Biochemist: The target is a PPC domain-containing protein, with this sequence: MREVELGDGDRRVLVVVVDKGEDAVAAVNEVAQRHDIRGARVTAVGGFASADLGYFEREKRDYRTIPVREQVEVLSLLGDIAENEGKPALHVHAVLGRRDGSTVGGHLLHGEVWPTLEVIISEVGASLAKRVDQETGLALLAGTTAP

The starting design is a 94-residue minibinder: SVLEKLAKLSKEGYKGAGYIKLEGKEAEDFFNFLKKEGLISKKLKLNKSKELIVNFAIDEDGNVSFLSLNQYIPQIILSKKELKKFNKYVKKYQ

Predicted starting complex, target first:
Amino acid sequence: MREVELGDGDRRVLVVVVDKGEDAVAAVNEVAQRHDIRGARVTAVGGFASADLGYFEREKRDYRTIPVREQVEVLSLLGDIAENEGKPALHVHAVLGRRDGSTVGGHLLHGEVWPTLEVIISEVGASLAKRVDQETGLALLAGTTAP
Amino acid sequence: SVLEKLAKLSKEGYKGAGYIKLEGKEAEDFFNFLKKEGLISKKLKLNKSKELIVNFAIDEDGNVSFLSLNQYIPQIILSKKELKKFNKYVKKYQ
Repeated sequence: MREVELGDGDRRVLVVVVDKGEDAVAAVNEVAQRHDIRGARVTAVGGFASADLGYFEREKRDYRTIPVREQVEVLSLLGDIAENEGKPALHVHAVLGRRDGSTVGGHLLHGEVWPTLEVIISEVGASLAKRVDQETGLALLAGTTAP
Repeated sequence: SVLEKLAKLSKEGYKGAGYIKLEGKEAEDFFNFLKKEGLISKKLKLNKSKELIVNFAIDEDGNVSFLSLNQYIPQIILSKKELKKFNKYVKKYQ
């Protein structure tokens, strides 16, 4: 992967190009940690050779995995980067287009990039924080941290 | 093992971001190894599915520069200090 940093202060924009064969989630998380991104939105388009999606089942308080074992278009990849226990952490959902134009979507667990993923990370001008939600056990976005 | 795979990638000059999917006993063994070595909190529990995604990156020096366990939200991410300790284990397989 390779990135270009634009802007300055707490409003940086990183343009990240993830190379074929790399994992989308790992790549964006590594960039976020290396650049100390503590509050940002994330968008991307591109393709995957394969992926796993997650669906949170309320009654079970647990995820089921939805495997994707075919080349797909990344029609939408949307998320945020926020602090979880003082460390930047990515949270993303994706909508994936199959060859026949049907879609499948969910929480993105991993995605093998092919032929490219073009990612924009845009800082929101504040640190964001996650806290464990008592009802679900999930770390959910809770607010901002003081500058 | 995860350590053997990462050591092999590093020795072969791999650079970049990737993942290793673990299931069942392999996921349990790696998760418990990290707990036993103090690299993740001992209070953490592996999900009932026993599926674990290990996200990693290897830098230009051949070190693991990023490691996380993605079993849902939240992700469990190793600090710089924890990665220094983790890399000592990876190097034992080189």

Where does it sit?

Structural biologist: Its strands cover the target helix bearing Ala26 and Glu30, along with nearby Asp23 and His110, while a binder loop reaches toward target Lys87 and Ala139. All structures and changes in binding here are computed, not measured.

Biochemist: The first trial is Ile77Met. Binder Ile77, in that loop, touches target Ala89 and hydrogen-bonds through its backbone to Lys87. Is the substitution predicted to be harmful or helpful to the complex?

Structural biologist: Neither; roughly neutral, so the start remains the running best. Methionine keeps both interactions and adds packing against target Gln33, Lys87 and Pro88, to no evident benefit.

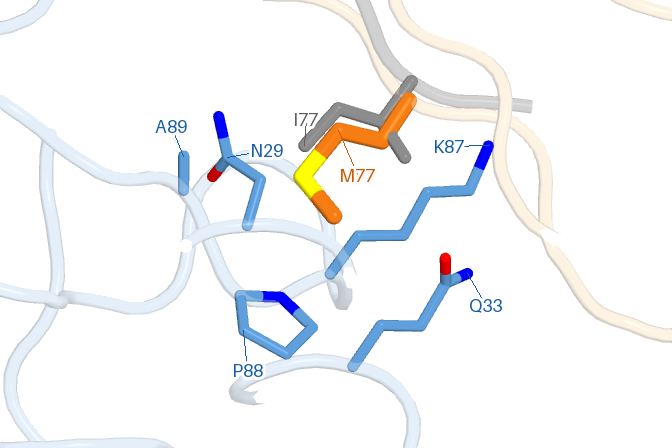
Ile77Met near target Gln33, Lys87, Pro88 and Ala89, with the old side chain gray, the new one orange and target residues blue. Dashes in these pictures mark polar contacts in a single prediction; the description keeps to bonds found in a majority of the models.

Biochemist: Binder Asn70, in the third strand, hydrogen-bonds to the backbone of target Leu109. Is predicted binding lower or higher after Asn70Ile?

Structural biologist: Far lower, so asparagine stays. The variant cannot be placed reliably on the target. Isoleucine's side chain cannot form that hydrogen bond, which may be an important anchor.

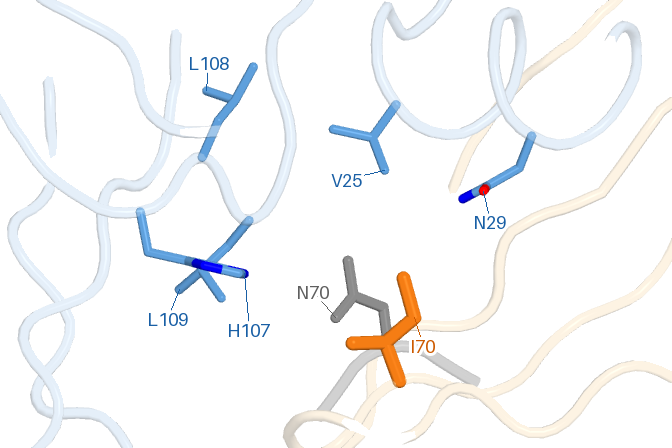
Asn70Ile with target His107, Leu108 and Leu109.

Biochemist: Binder Ile73, in a loop, rests against target His91 and His107. In the prediction, does Ile73Asn help or hurt?

Structural biologist: It helps, and becomes the running best. Asparagine lies against target Ala139 instead and hydrogen-bonds to its backbone, probably satisfying a polar group that isoleucine cannot.

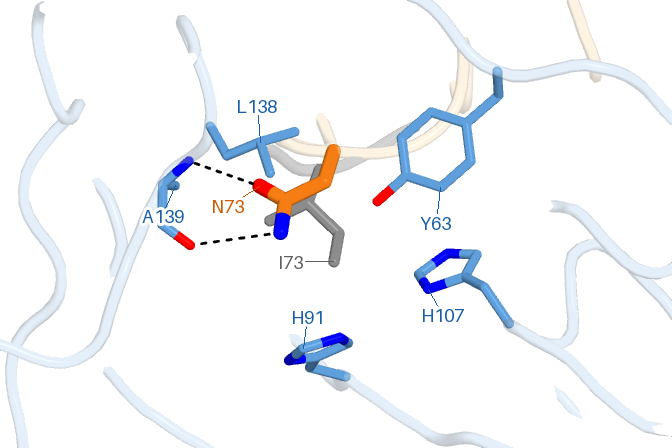
Ile73Asn among target His91, His107, Leu138 and Ala139.

Biochemist: Binder Tyr19, in the first strand, lies against target Asp23 and His110. Is the Tyr19Asn variant expected to bind less well than the running best?

Structural biologist: Yes, less well, so it is dropped. Asparagine touches both residues and even hydrogen-bonds to Asp23, but apparently cannot replace the broad aromatic surface.

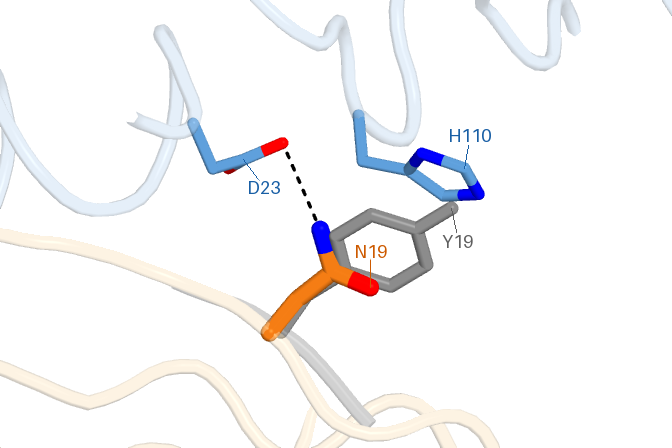
Tyr19Asn beside target Asp23 and His110.

Biochemist: Binder Ala57, in the second strand, contacts target Glu30. Is Ala57Tyr modelled as harmful or helpful?

Structural biologist: Helpful, and it joins Ile73Asn in the running best. Tyrosine keeps that contact and reaches target Met1, so the ring plausibly covers surface that alanine leaves open. Binder Ala17 and Asn55 also gain packing against target Glu22 and Val25, respectively.

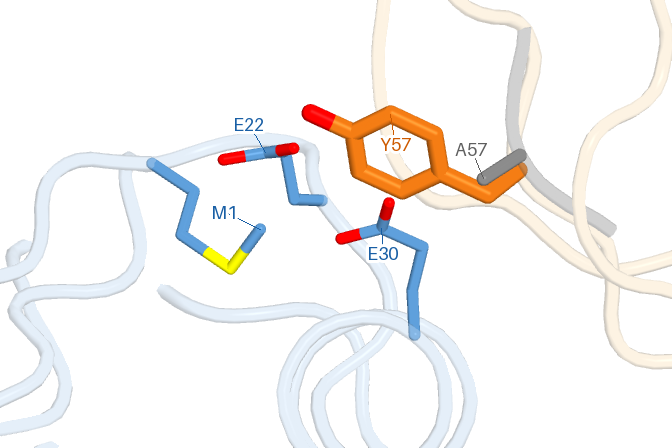
Ala57Tyr with target Met1, Glu22 and Glu30.

Biochemist: Binder Ile53, on the same strand, leans on target His110. Is computed binding lower or higher after Ile53Leu?

Structural biologist: Lower, so isoleucine stays. Leucine meets target Leu109 instead, and among other shifts binder Lys21 loses its salt bridge to target Asp52. The side chains are equal in size, so the branching position probably matters.

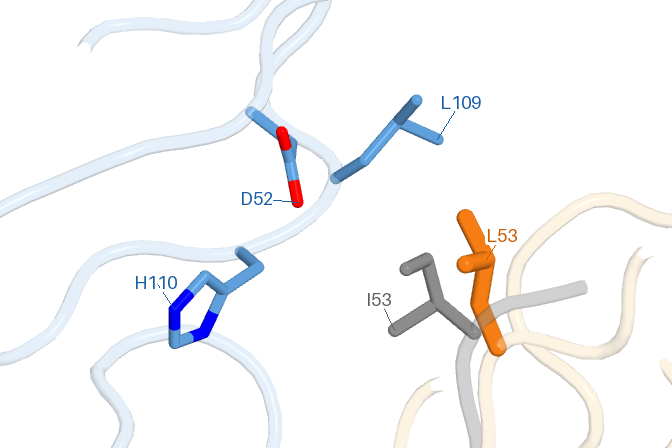
Ile53Leu near target Asp52, Leu109 and His110.

Biochemist: Back to binder Tyr19, against target Asp23 and His110. Is Tyr19Arg predicted to help or hurt?

Structural biologist: It hurts badly and is discarded. Arginine retains both neighbours and hydrogen-bonds to His110, but binder Ala17 and Asn55 lose their recently gained packing. A flexible, charged chain seems a poor substitute for a flat ring.

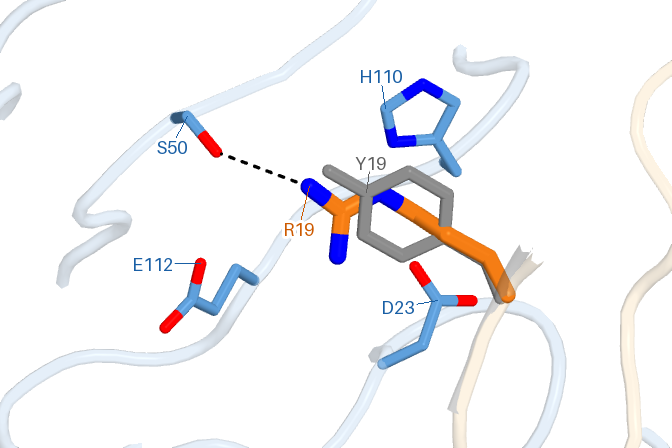
Tyr19Arg with target Asp23, Ser50, His110 and Glu112.

Biochemist: Binder Ser65, in the third strand, only grazes target Glu30. Is Ser65Ala expected to bind less well than the running best?

Structural biologist: No, just as well, though it is not adopted. Alanine has no lasting target contact, and the hydroxyl appears to contribute little.

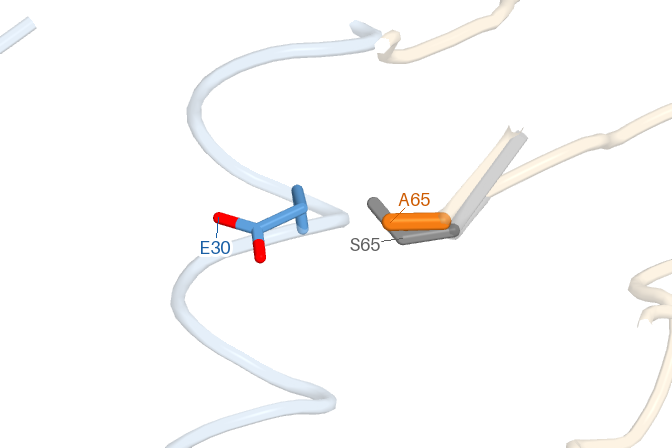
Ser65Ala near target Glu30.

Biochemist: Binder Ala17, in the first strand, nestles among target Glu22, Asp23, Ala26 and Ala27, its backbone hydrogen-bonded to the first two. Is Ala17Ile harmful or helpful to the modelled complex?

Structural biologist: Very harmful, so alanine stays. Isoleucine touches only target Glu22 and Ala27, and the backbone bonds disappear. Its bulk probably holds the strand away from the target.

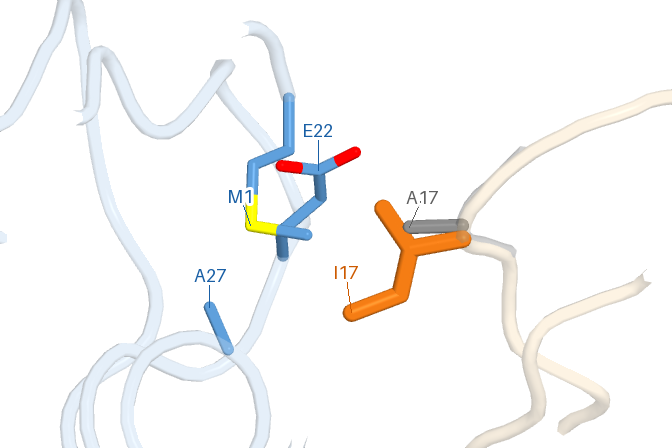
Ala17Ile, with the old binder overlaid on the new pose, near target Met1, Glu22 and Ala27.

Biochemist: Binder Tyr72, in a loop, contacts target Tyr63 and Leu138. Is predicted binding lower or higher after Tyr72Phe?

Structural biologist: Neither; essentially the same, and tyrosine stays. Phenylalanine makes no persistent target contact. New packing elsewhere, including binder Ile53 and Gln71 against target Leu109, may compensate.

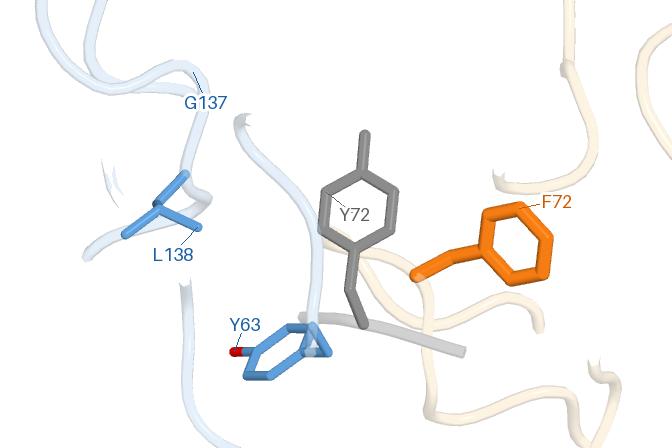
Tyr72Phe with target Tyr63, Gly137 and Leu138.

Biochemist: Binder Phe56, in the second strand, just brushes target Ala26. Does Phe56Leu help or hurt predicted binding?

Structural biologist: Neither, so the running best stands. Leucine brushes the same residue, suggesting that either hydrophobic side chain serves at this marginal contact.

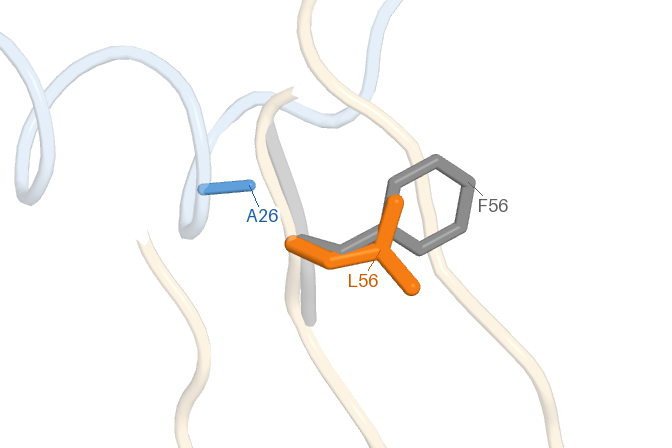
Phe56Leu near target Ala26.

Biochemist: Binder Ser49, in a loop, scarcely reaches target Asp62. Is Ser49Phe predicted to bind less well than the running best?

Structural biologist: No, about as well, and serine stays. The ring spreads over target Lys60, Asp62, Tyr63 and Arg64, but other contacts go, including binder Tyr72 against target Tyr63. Gains and losses may cancel.

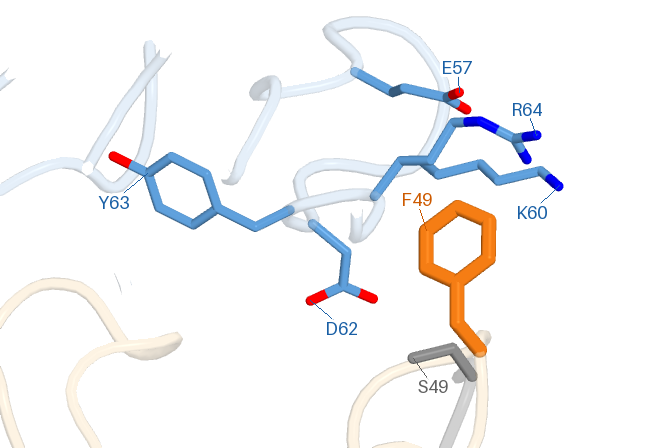
Ser49Phe beside target Lys60, Asp62, Tyr63 and Arg64.

Biochemist: Binder Ser68, in the third strand, has no consistent target contact. Is Ser68Met computed to be harmful or helpful?

Structural biologist: Helpful, and it is carried forward. Methionine only skims target Val25 and Asn29, so its own contacts hardly explain the gain. The effect may be indirect: binder Ser49 now hydrogen-bonds to target Asp62, and binder Tyr72 reaches target Arg61 and Asp62, although binder Gln75 and Glu82 lose polar links to the target.

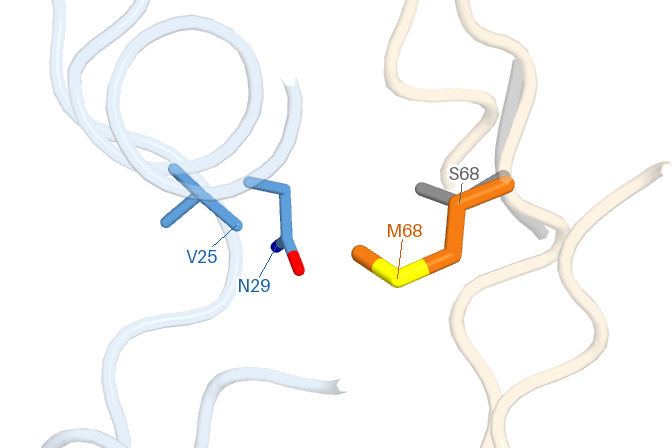
Ser68Met with target Val25 and Asn29.

Biochemist: In this running best, binder Tyr19 still meets target Asp23 and His110. Is modelled binding lower or higher after Tyr19Asn here?

Structural biologist: Lower again, so tyrosine remains. Asparagine keeps both neighbours, while binder Tyr72 loses contact with target Phe56, Arg61 and Asp62. The setback in both backgrounds supports a need for the ring.

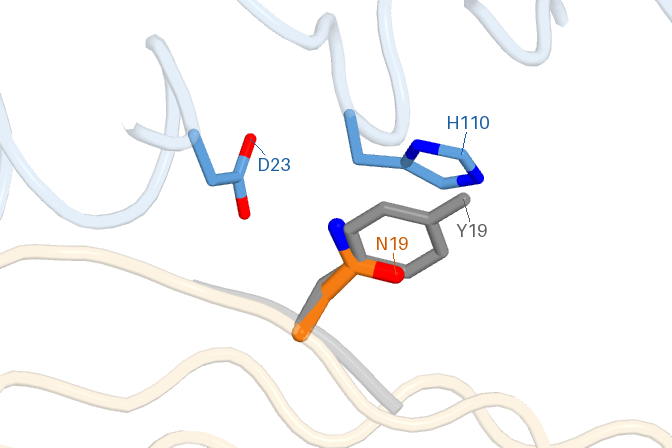
Tyr19Asn next to target Asp23 and His110.

Biochemist: Binder Ala17 still sits against the target helix, backbone-bonded to target Glu22 and Asp23. Is Ala17Arg expected to help or hurt?

Structural biologist: It hurts greatly and is rejected. Arginine forms a salt bridge with target Glu22, but the backbone bonds vanish and the binder shifts. Bulk is again the likely problem, perhaps compounded by repulsion from nearby target Arg34.

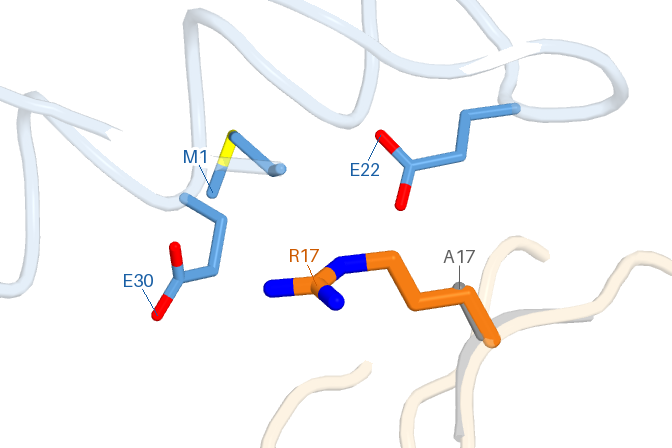
Ala17Arg, with the old binder overlaid on the new pose, near target Met1, Glu22 and Glu30.

Biochemist: Binder Glu4, in the first helix, makes no sustained target contact. Is Glu4Asp predicted to bind less well than the running best?

Structural biologist: No, just as well, and glutamate stays. Aspartate keeps the charge and likewise stays off the target, which probably explains the tolerance.

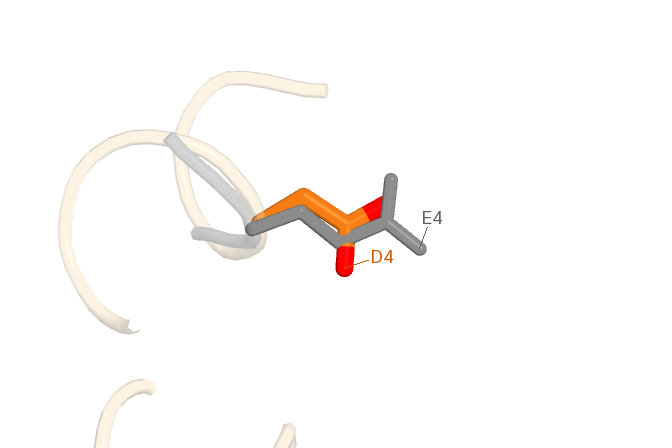
Glu4Asp, with no target residue close enough to draw.

Biochemist: Binder Gly18, in the first strand, lightly touches target Asp23 and Ala26. Is Gly18Ala harmful or helpful in the prediction?

Structural biologist: Neither; roughly neutral, so glycine stays. Alanine makes the same light contacts, so a methyl group seems to fit. Elsewhere, binder Asn70 gains hydrogen bonds while binder Asn47 and Ser49 lose theirs to target Asp62.

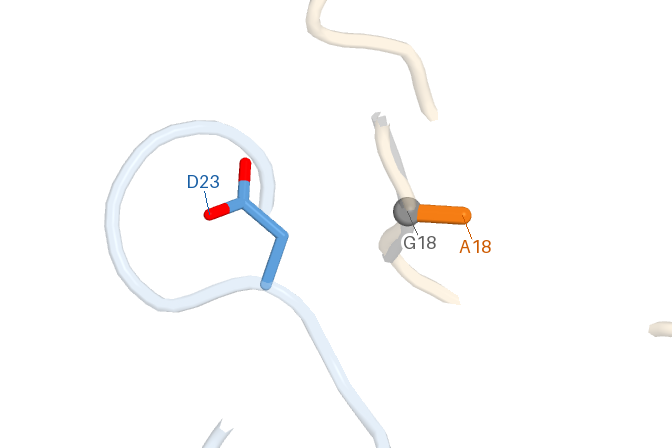
Gly18Ala beside target Asp23.

Biochemist: Which design comes out best overall?

Structural biologist: Ala57Tyr+Ser68Met+Ile73Asn, predicted to bind far better than the start, with a confidently modelled interface. Its sequence is: SVLEKLAKLSKEGYKGAGYIKLEGKEAEDFFNFLKKEGLISKKLKLNKSKELIVNFYIDEDGNVSFLMLNQYNPQIILSKKELKKFNKYVKKYQ

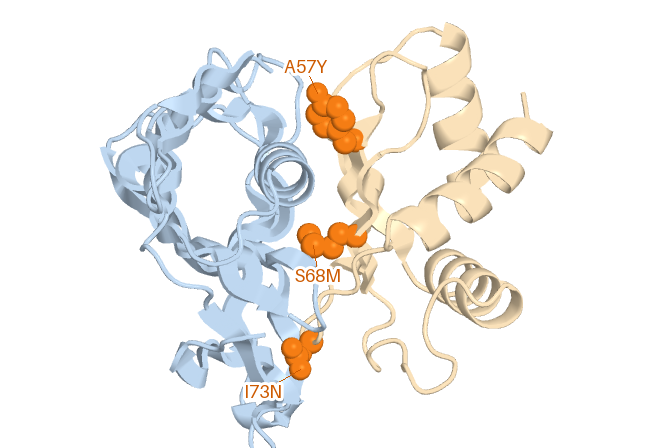
The whole final complex, target pale blue and binder pale orange, with side chains that differ from the start as orange spheres.

Biochemist: So what does this target want from a binder?

Structural biologist: The predictions favor a small residue at binder position 17, letting the backbone bond to target Glu22 and Asp23. Against target His110, they favor the binder's aromatic Tyr19 and beta-branched Ile53. They also favor asparagines at binder positions 70 and 73, which in the final design hydrogen-bond to the target backbone at Leu109 and Gly137. Larger side chains suit two other binder positions: tyrosine at 57, reaching target Met1 and Glu30, and methionine at 68, for less certain reasons.

They argue against bulk at binder position 17, asparagine or arginine at 19, leucine at 53 and isoleucine at 70. Extra packing at 49 or 77 brings no predicted gain, and a new hydrogen bond or salt bridge appears a poor trade for the ring at 19 or the close backbone approach at 17.